Fitting a nanobody to the loops of a colicin immunity protein

A binder for this colicin immunity protein, from an unclassified Pseudomonas, faces a chemically mixed surface. The site consists mostly of loops, where aromatic and aliphatic side chains lie among carboxylates and amides. Covering the greasy groups releases water favorably, but any polar group buried along with them needs a new partner.

The target sequence, possibly one domain of the protein, is: MKVIKLMPDYQCFPLWSLSPDSIGNVDPEELPISQELKADLISWALKYDDTLDEEYPPDSGFSSEEDEAGFNKEGEHLFERLKAELKGYVVVLK

The starting nanobody, of 113 residues, is: EVQLVESGGGVVQPGGSLRLSCVASRIPVSLNRMAWYRQTPGNQRDWLATIYILGGTSYADSVKGRFTVSRDNAKNTVYLQMNSLRPEDTALYYCRDDGNDYWGQGTLVTVSS

Predicted complex (target, then binder):
Amino acid sequence: MKVIKLMPDYQCFPLWSLSPDSIGNVDPEELPISQELKADLISWALKYDDTLDEEYPPDSGFSSEEDEAGFNKEGEHLFERLKAELKGYVVVLK
Amino acid sequence: EVQLVESGGGVVQPGGSLRLSCVASRIPVSLNRMAWYRQTPGNQRDWLATIYILGGTSYADSVKGRFTVSRDNAKNTVYLQMNSLRPEDTALYYCRDDGNDYWGQGTLVTVSS
Repeated sequence: MKVIKLMPDYQCFPLWSLSPDSIGNVDPEELPISQELKADLISWALKYDDTLDEEYPPDSGFSSEEDEAGFNKEGEHLFERLKAELKGYVVVLK
Repeated sequence: EVQLVESGGGVVQPGGSLRLSCVASRIPVSLNRMAWYRQTPGNQRDWLATIYILGGTSYADSVKGRFTVSRDNAKNTVYLQMNSLRPEDTALYYCRDDGNDYWGQGTLVTVSS
């Protein structure tokens, strides 16, 4: 069973394989999804990276609750799009 | 449960070197953003270095050029190589899984002549 998790982290792809034989960070280019969705996933990851303070990572974060809520809502939309395009996968948020 | 166990601390003279190790269990260090912090009595923990999932690194200004963070994925271990040590580097050193907020117990480094 193929399992993909949508989760942002700094300076990496927001997709993670939880399949026992291939656990790891997954480049969207490796998935059978539209170019549009691949691009939107990368754009979302870059928005998360914009919250990283590379000079002092402990100060990282969204500048407002509104920006964080918007980011999370975009993530929910990406999650639904990913479920629709990735037939044969279990897609999770956690 | 996740455990992070630091080791390699000790007493060293100014100008000396130490390599700290952080062995992780139940999490792969290659899939988690890992960091080193240190703490002196009465103060908050100070960030020192981060190693990101795809291998990039960040360093505090106070340790740039002297400290290097790295990892060995086969041993599930994160390292902190500390060179040109100074008395002000004396502290309890912690490994942290930043994304999940797990901390080790710390390993003591004393820089003294």

Numbering runs sequentially along each chain and follows no antibody scheme. All structures and effects on binding come from a predictive model, and none is measured.

In the starting complex, the binder's CDR1 loop lays Leu31 against target Trp16, Ile23 and Gly24, while its Arg33 forms a salt bridge with target Asp9 and rests on Tyr10. In CDR2, Tyr52 meets target Tyr10, Gln11 and Leu52; Ile53 meets target Cys12, Trp16 and Asn25; and Leu54 meets target Gln11, Cys12 and Phe13. Framework Trp47 covers target Tyr56, Pro57 and Pro58. Every substitution below is in the binder, and each design is built on, and compared with, the best design so far.

Given tyrosine in place of Leu31 and histidine in place of Arg33, the model would expect greatly diminished binding. It finds no reliable docking arrangement. Histidine is shorter than arginine and mostly neutral, so it is unlikely to keep the salt bridge to target Asp9, and tyrosine may be too bulky beside target Trp16.

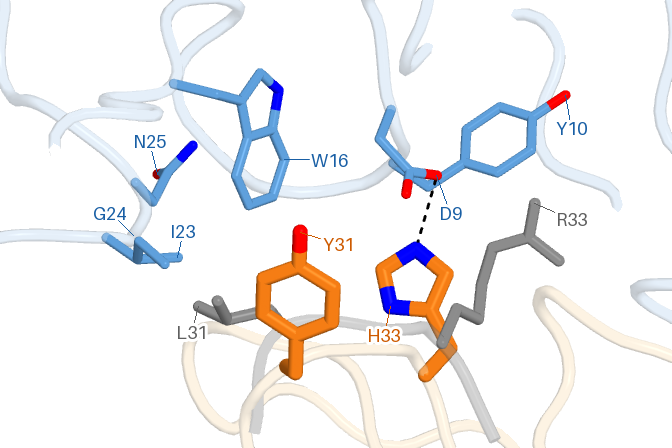
Tyr31 and His33 near target Asp9, Tyr10, Trp16 and Ile23, with old side chains gray, new ones orange and target residues blue. These views use one predicted model apiece and draw its polar contacts as dashes; the text follows the consensus of the predictions, so the two can differ.

For the variant with tyrosine in place of Arg33 and arginine in place of Tyr52, predicted binding deteriorates sharply. No convincing complex emerges. The binder has the same side chains as before, but the exchange presumably takes the positive charge away from target Asp9 and the ring away from target Leu52.

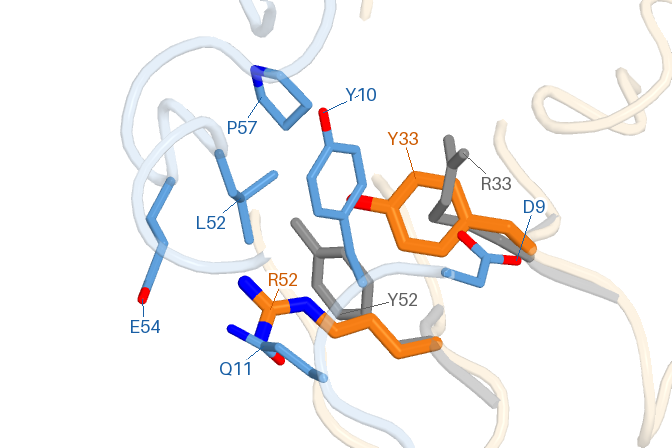
Tyr33 and Arg52, laid onto the earlier design's pose, near target Asp9, Tyr10 and Leu52.

Asparagine in place of Leu31, with phenylalanine in place of Tyr52, makes predicted binding weaker. The small, polar Asn31 keeps target Gly24 but gives up Trp16 and Ile23. Phe52, lacking the hydroxyl, still lies against target Tyr10 and Leu52 but loses Gln11. Either loss could account for the decline.

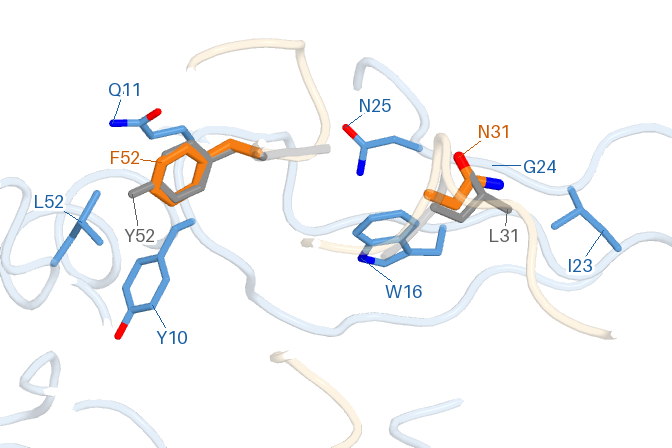
Asn31 and Phe52 with target Tyr10, Gln11, Trp16, Ile23 and Gly24.

With glutamate in place of Thr50, phenylalanine in place of Tyr52, valine in place of Leu54 and aspartate in place of Ser58, the computed verdict is much worse. The binding geometry becomes uncertain. Thr50 and Ser58 only graze target Pro57, but Ser58 also lies near target Glu54, where an added carboxylate could be repelled.

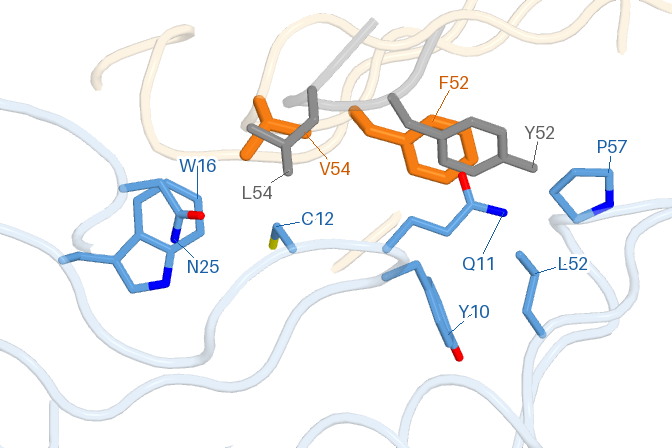
The Phe52 and Val54 substitutions beside target Tyr10, Gln11, Cys12 and Leu52.

When valine is introduced in place of Thr50, phenylalanine in place of Tyr52, leucine in place of Ile53 and phenylalanine in place of Leu54, the modelled complex is far weaker. The model cannot place the binder dependably. All these side chains are hydrophobic, which suggests that greasiness alone is insufficient along target Gln11 to Phe13.

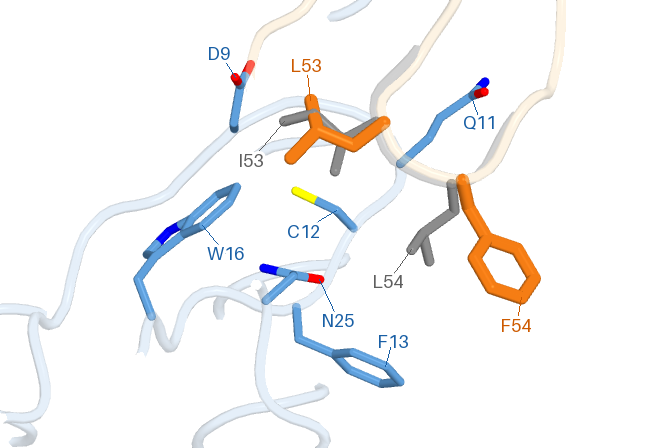
Leu53 and Phe54, laid onto the earlier design's pose, near target Cys12, Phe13 and Trp16.

Given tryptophan in place of Tyr52 and tyrosine in place of Leu54, the model would expect severely reduced binding. Again there is no trustworthy arrangement. Both substitutions enlarge side chains already in contact with the target's Tyr10 to Phe13 stretch, so crowding is a plausible cause.

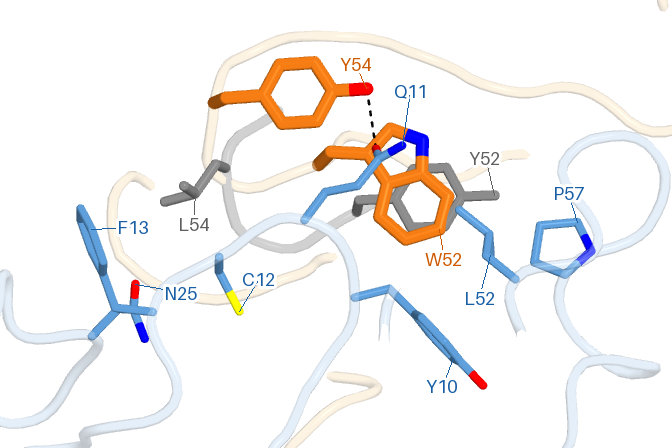
Trp52 and Tyr54 with target Tyr10, Gln11, Cys12 and Phe13.

For the variant with isoleucine in place of Leu31 and histidine in place of Ser58, binding is predicted to improve. Ile31 touches target Trp16, Ile23 and Gly24 more lightly than leucine does, whereas His58 settles against target Glu54, which serine only brushes. An imidazole suits a neighboring carboxylate and may supply the gain, though the two effects are not separated. This becomes the best design so far.

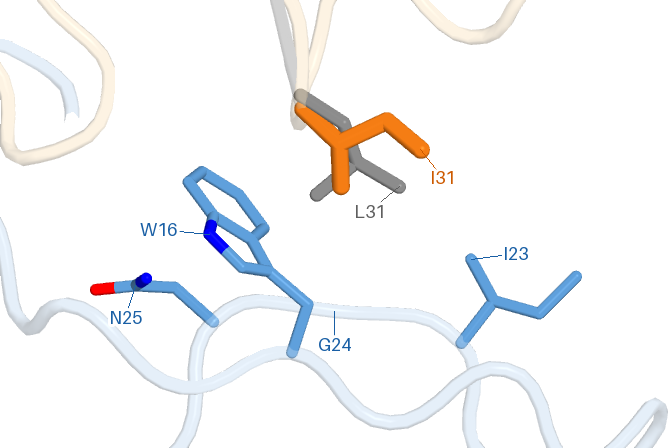
Isoleucine in place of Leu31, beside target Trp16, Ile23 and Gly24.

Glutamine in place of Tyr52, with asparagine in place of His58, makes expected binding much weaker. The model settles on no clear complex. Amides can form hydrogen bonds, but they lack the broad ring faces that rest on target Tyr10, Leu52 and Glu54.

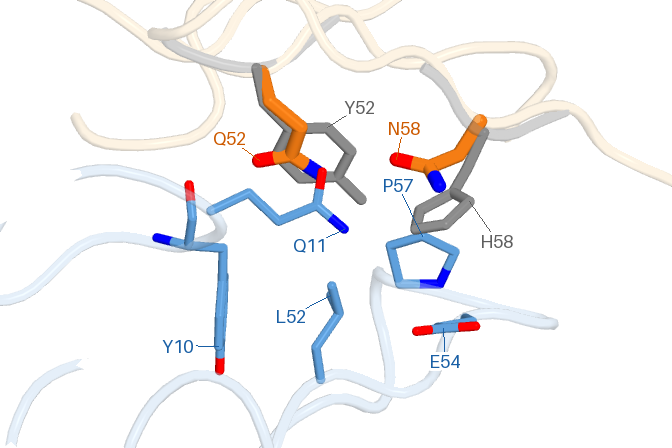
Gln52 and Asn58, laid onto the earlier design's pose, near target Tyr10, Leu52 and Glu54.

With tryptophan in place of Arg33 and serine in place of Leu54, the prediction is far worse. The binder's placement is unresolved. Tryptophan offers no charge to target Asp9, and serine is probably too small and polar to cover target Cys12 and Phe13 as leucine does.

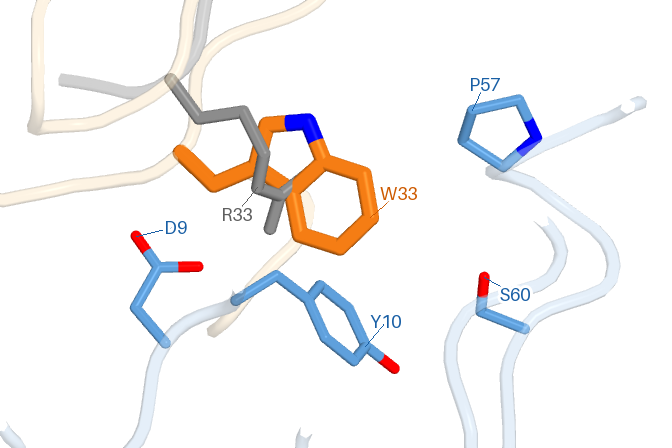
Tryptophan in place of Arg33, near target Asp9 and Tyr10.

When valine is introduced in place of both Ser30 and Ile53, threonine in place of Gly99 and glycine in place of Asp101, the predicted complex is tighter. Val30 now brushes target Ile23, and Ile31 sits more firmly on target Ile23 and Gly24. The smaller Val53 releases target Cys12 but keeps Trp16 and Asn25. In CDR3, Thr99 gains a hydrogen bond to target Asp9, while position 101 still has no lasting contact. No substitution can take sole credit, and all four are carried forward.

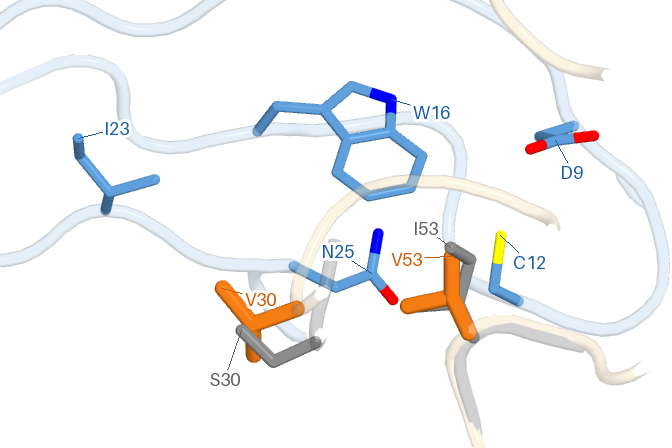
The Val30 and Val53 substitutions with target Cys12, Trp16, Ile23 and Asn25.

Given serine in place of Pro28 and lysine in place of Arg33, the model would expect greatly diminished binding. Lys33 retains the salt bridge to target Asp9 and the contact with Tyr10, though it no longer packs against the aspartate. Ser28 loses proline's light touch on target Ile23, and Ile31 leaves target Gly24. These are modest changes for so large a fall; arginine's flat guanidinium group or proline's stiffening of the loop may matter.

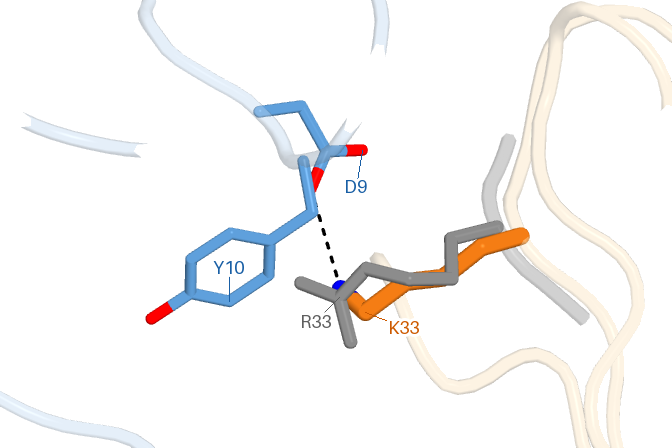
Lysine in place of Arg33, beside target Asp9 and Tyr10.

For the variant with glutamine in place of Ile31 and asparagine in place of His58, binding probably deteriorates. Gln31 hydrogen-bonds to the backbone of target Asn25 and keeps Gly24, but abandons Trp16 and Ile23. Asn58 trades packing on target Glu54 for a hydrogen bond to its backbone. The new bonds apparently fail to repay the lost packing, perhaps because water already satisfies such groups.

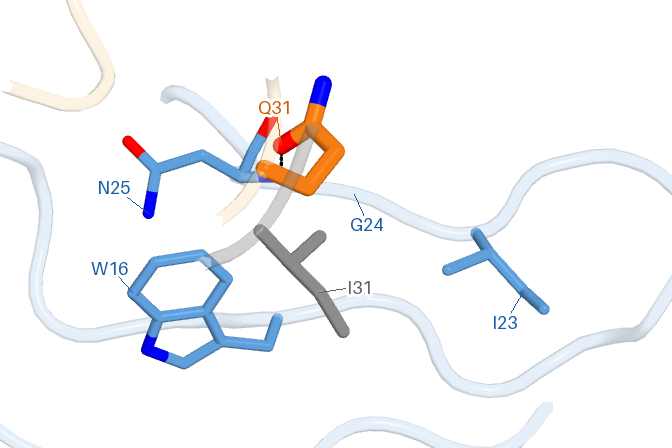
Glutamine in place of Ile31, with target Trp16, Ile23, Gly24 and Asn25.

Glutamine in place of Arg33, isoleucine in place of both Thr50 and Val53, and proline in place of Leu54 make predicted binding far weaker. No dependable complex is found. Isoleucine at 53 works in earlier designs, so suspicion falls more on the others, notably the lost charge opposite target Asp9 and a proline that may distort CDR2 beside target Phe13.

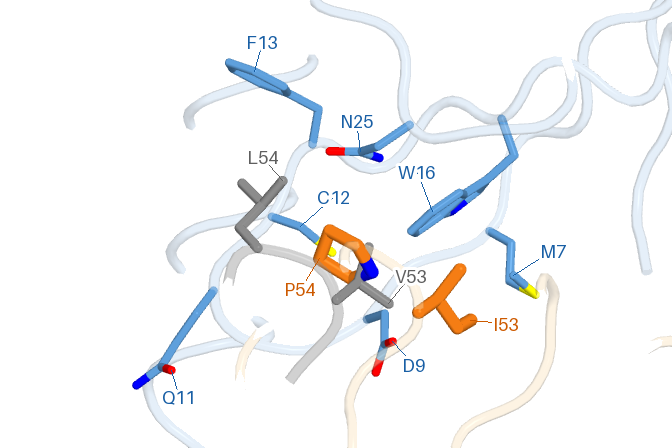
The Ile53 and Pro54 substitutions near target Cys12, Phe13 and Trp16.

With phenylalanine in place of both Thr50 and Leu54, valine in place of Tyr52 and tyrosine in place of Val53, the computed verdict is much worse. The docking is again uncertain. The design removes the ring that meets target Tyr10 and adds rings where smaller side chains sit, probably spoiling the shape of CDR2.

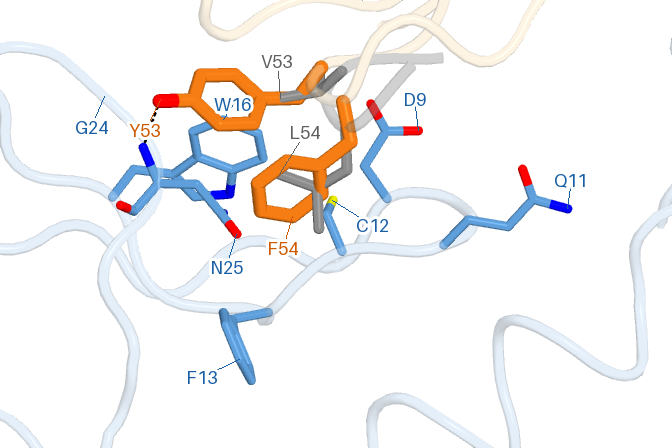
The Tyr53 and Phe54 substitutions near target Cys12, Phe13, Trp16 and Asn25.

When asparagine is introduced in place of Pro28, Arg33 and Tyr52, along with isoleucine in place of Leu54, the modelled complex is far weaker. It has no well-defined geometry. Short, neutral amides are unlikely to replace either the salt bridge to target Asp9 or the packing on Tyr10, and their effects obscure that of the milder isoleucine substitution.

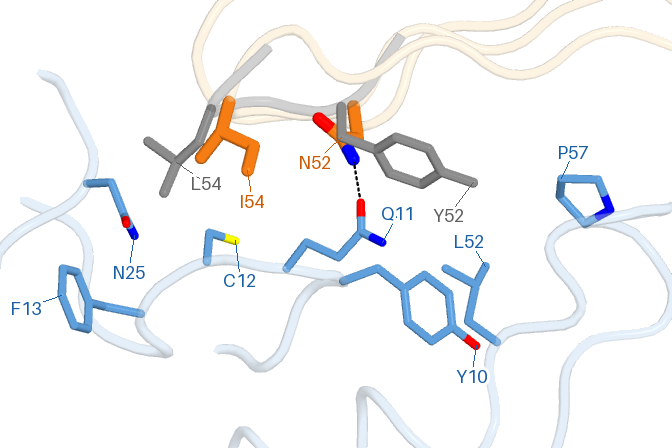
The Asn52 and Ile54 substitutions with target Tyr10, Cys12, Phe13 and Leu52.

Given alanine in place of Arg33 and phenylalanine in place of Val53, the model would expect diminished binding. Ala33 loses the salt bridge and only grazes target Asp9, which instead takes a hydrogen bond from binder Asn32. Phe53 adds target Gly24 to its contacts with Trp16 and Asn25, and binder Val30 reaches target Trp16, but Ile31 loses its whole patch. This rearrangement may explain why the fall is smaller than in other designs lacking Arg33.

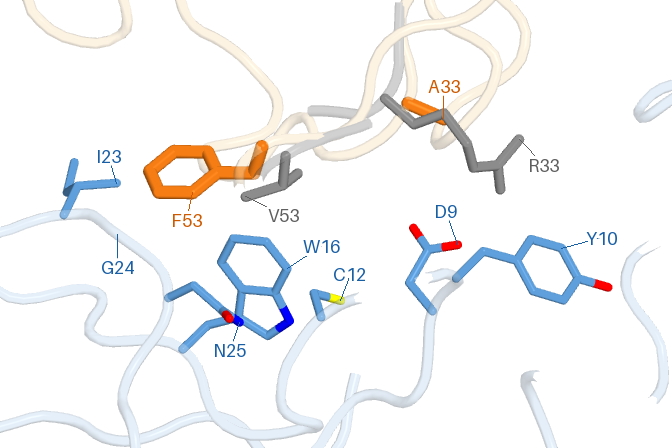
Ala33 and Phe53 with target Asp9, Tyr10, Trp16, Gly24 and Asn25.

For the variant with isoleucine in place of Val29, leucine in place of Ile31, threonine in place of Val53 and serine in place of His58, binding probably declines. Position 29 stays off the target, Leu31 keeps isoleucine's partners, and Val30 presses closer to target Ile23. However, Thr53 holds target Trp16 without Asn25, and Ser58 merely skims target Glu54 and Pro57. These thinner CDR2 contacts are a possible cause.

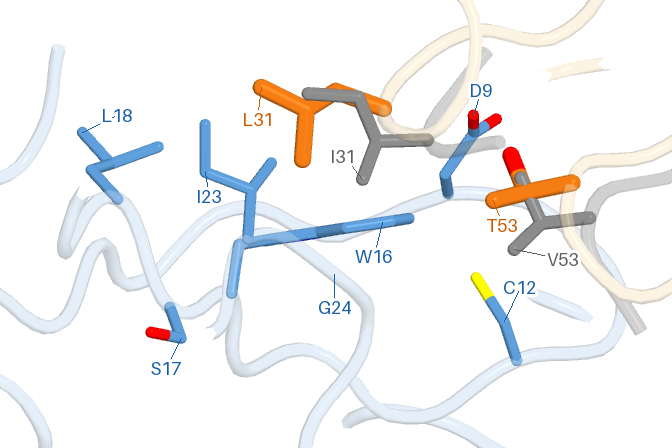
The Leu31 and Thr53 substitutions beside target Trp16, Ile23 and Gly24.

Methionine in place of Ile31, with serine in place of His58, makes predicted binding essentially no different. The flexible Met31 keeps target Trp16 and Ile23 and exchanges Gly24 for Leu18. Ser58 hydrogen-bonds to the backbone of target Glu54, and framework Tyr37 loses a contact with target Pro58. Histidine thus appears replaceable in this setting, but neither substitution is kept.

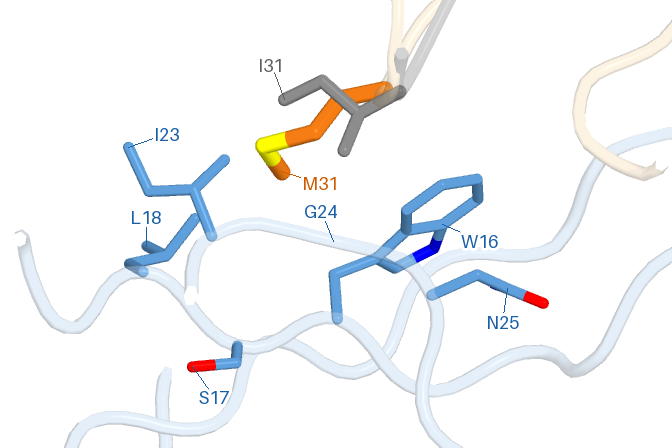
Methionine in place of Ile31, with target Trp16, Leu18 and Ile23.

With histidine in place of Asn32 and aspartate in place of Asn100, the prediction is better. Neither position holds a lasting contact with the target before or after. Binder Thr99 even loses its hydrogen bond to target Asp9, and binder Tyr37 its contact with target Pro58. The contacts do not explain the gain, and both substitutions are retained.

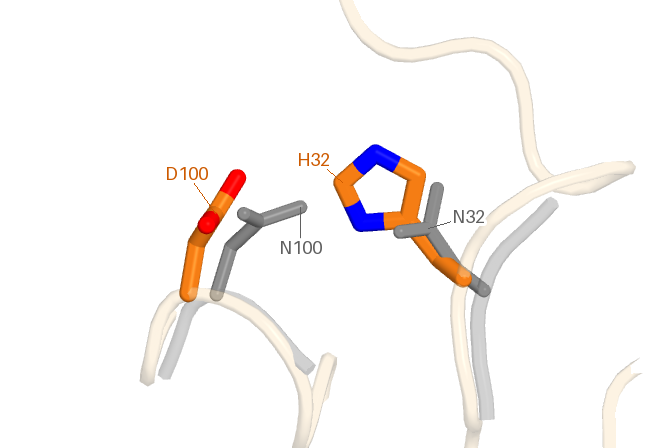
The His32 and Asp100 substitutions, with no target residue close enough to be drawn.

This last design is the best overall, with a confidently modelled interface and predicted binding far stronger than at the start. It carries Val30, Ile31, His32, Val53, His58, Thr99, Asp100 and Gly101.

Its sequence is: EVQLVESGGGVVQPGGSLRLSCVASRIPVVIHRMAWYRQTPGNQRDWLATIYVLGGTHYADSVKGRFTVSRDNAKNTVYLQMNSLRPEDTALYYCRDDTDGYWGQGTLVTVSS

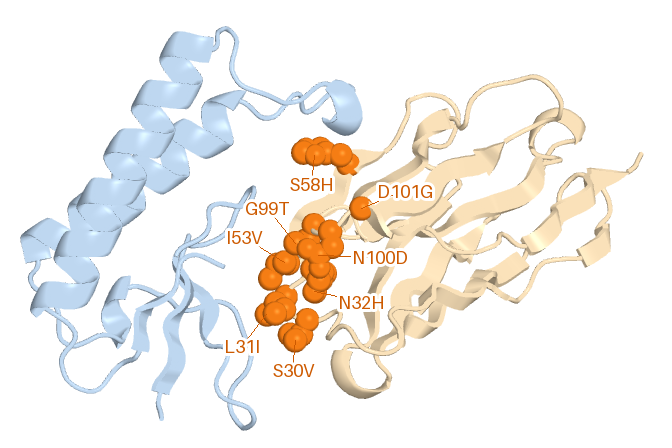
The final complex, with the target pale blue, the binder pale orange and side chains that differ from the start as orange spheres.

The predictions favor a binder that keeps Arg33 paired with target Asp9, Tyr52 against target Tyr10, Gln11 and Leu52, and Leu54 against target Cys12, Phe13 and Asn25. Every design altering one of these fares worse, although none changes it alone. Binder Trp47 covers target Tyr56 to Pro58, but its importance is untested, as is the possible repulsion between binder Asp61 and target Glu55.

Around target Trp16 and Ile23, the predictions favor nonaromatic, hydrophobic side chains: isoleucine, leucine or methionine at binder position 31, valine or isoleucine at 53, and proline at 28. Histidine at 58 suits target Glu54, though serine can serve. They disfavor designs that crowd CDR2 with extra rings, add carboxylates to it, or put an amide at position 31, giving up hydrophobic packing for polar contacts.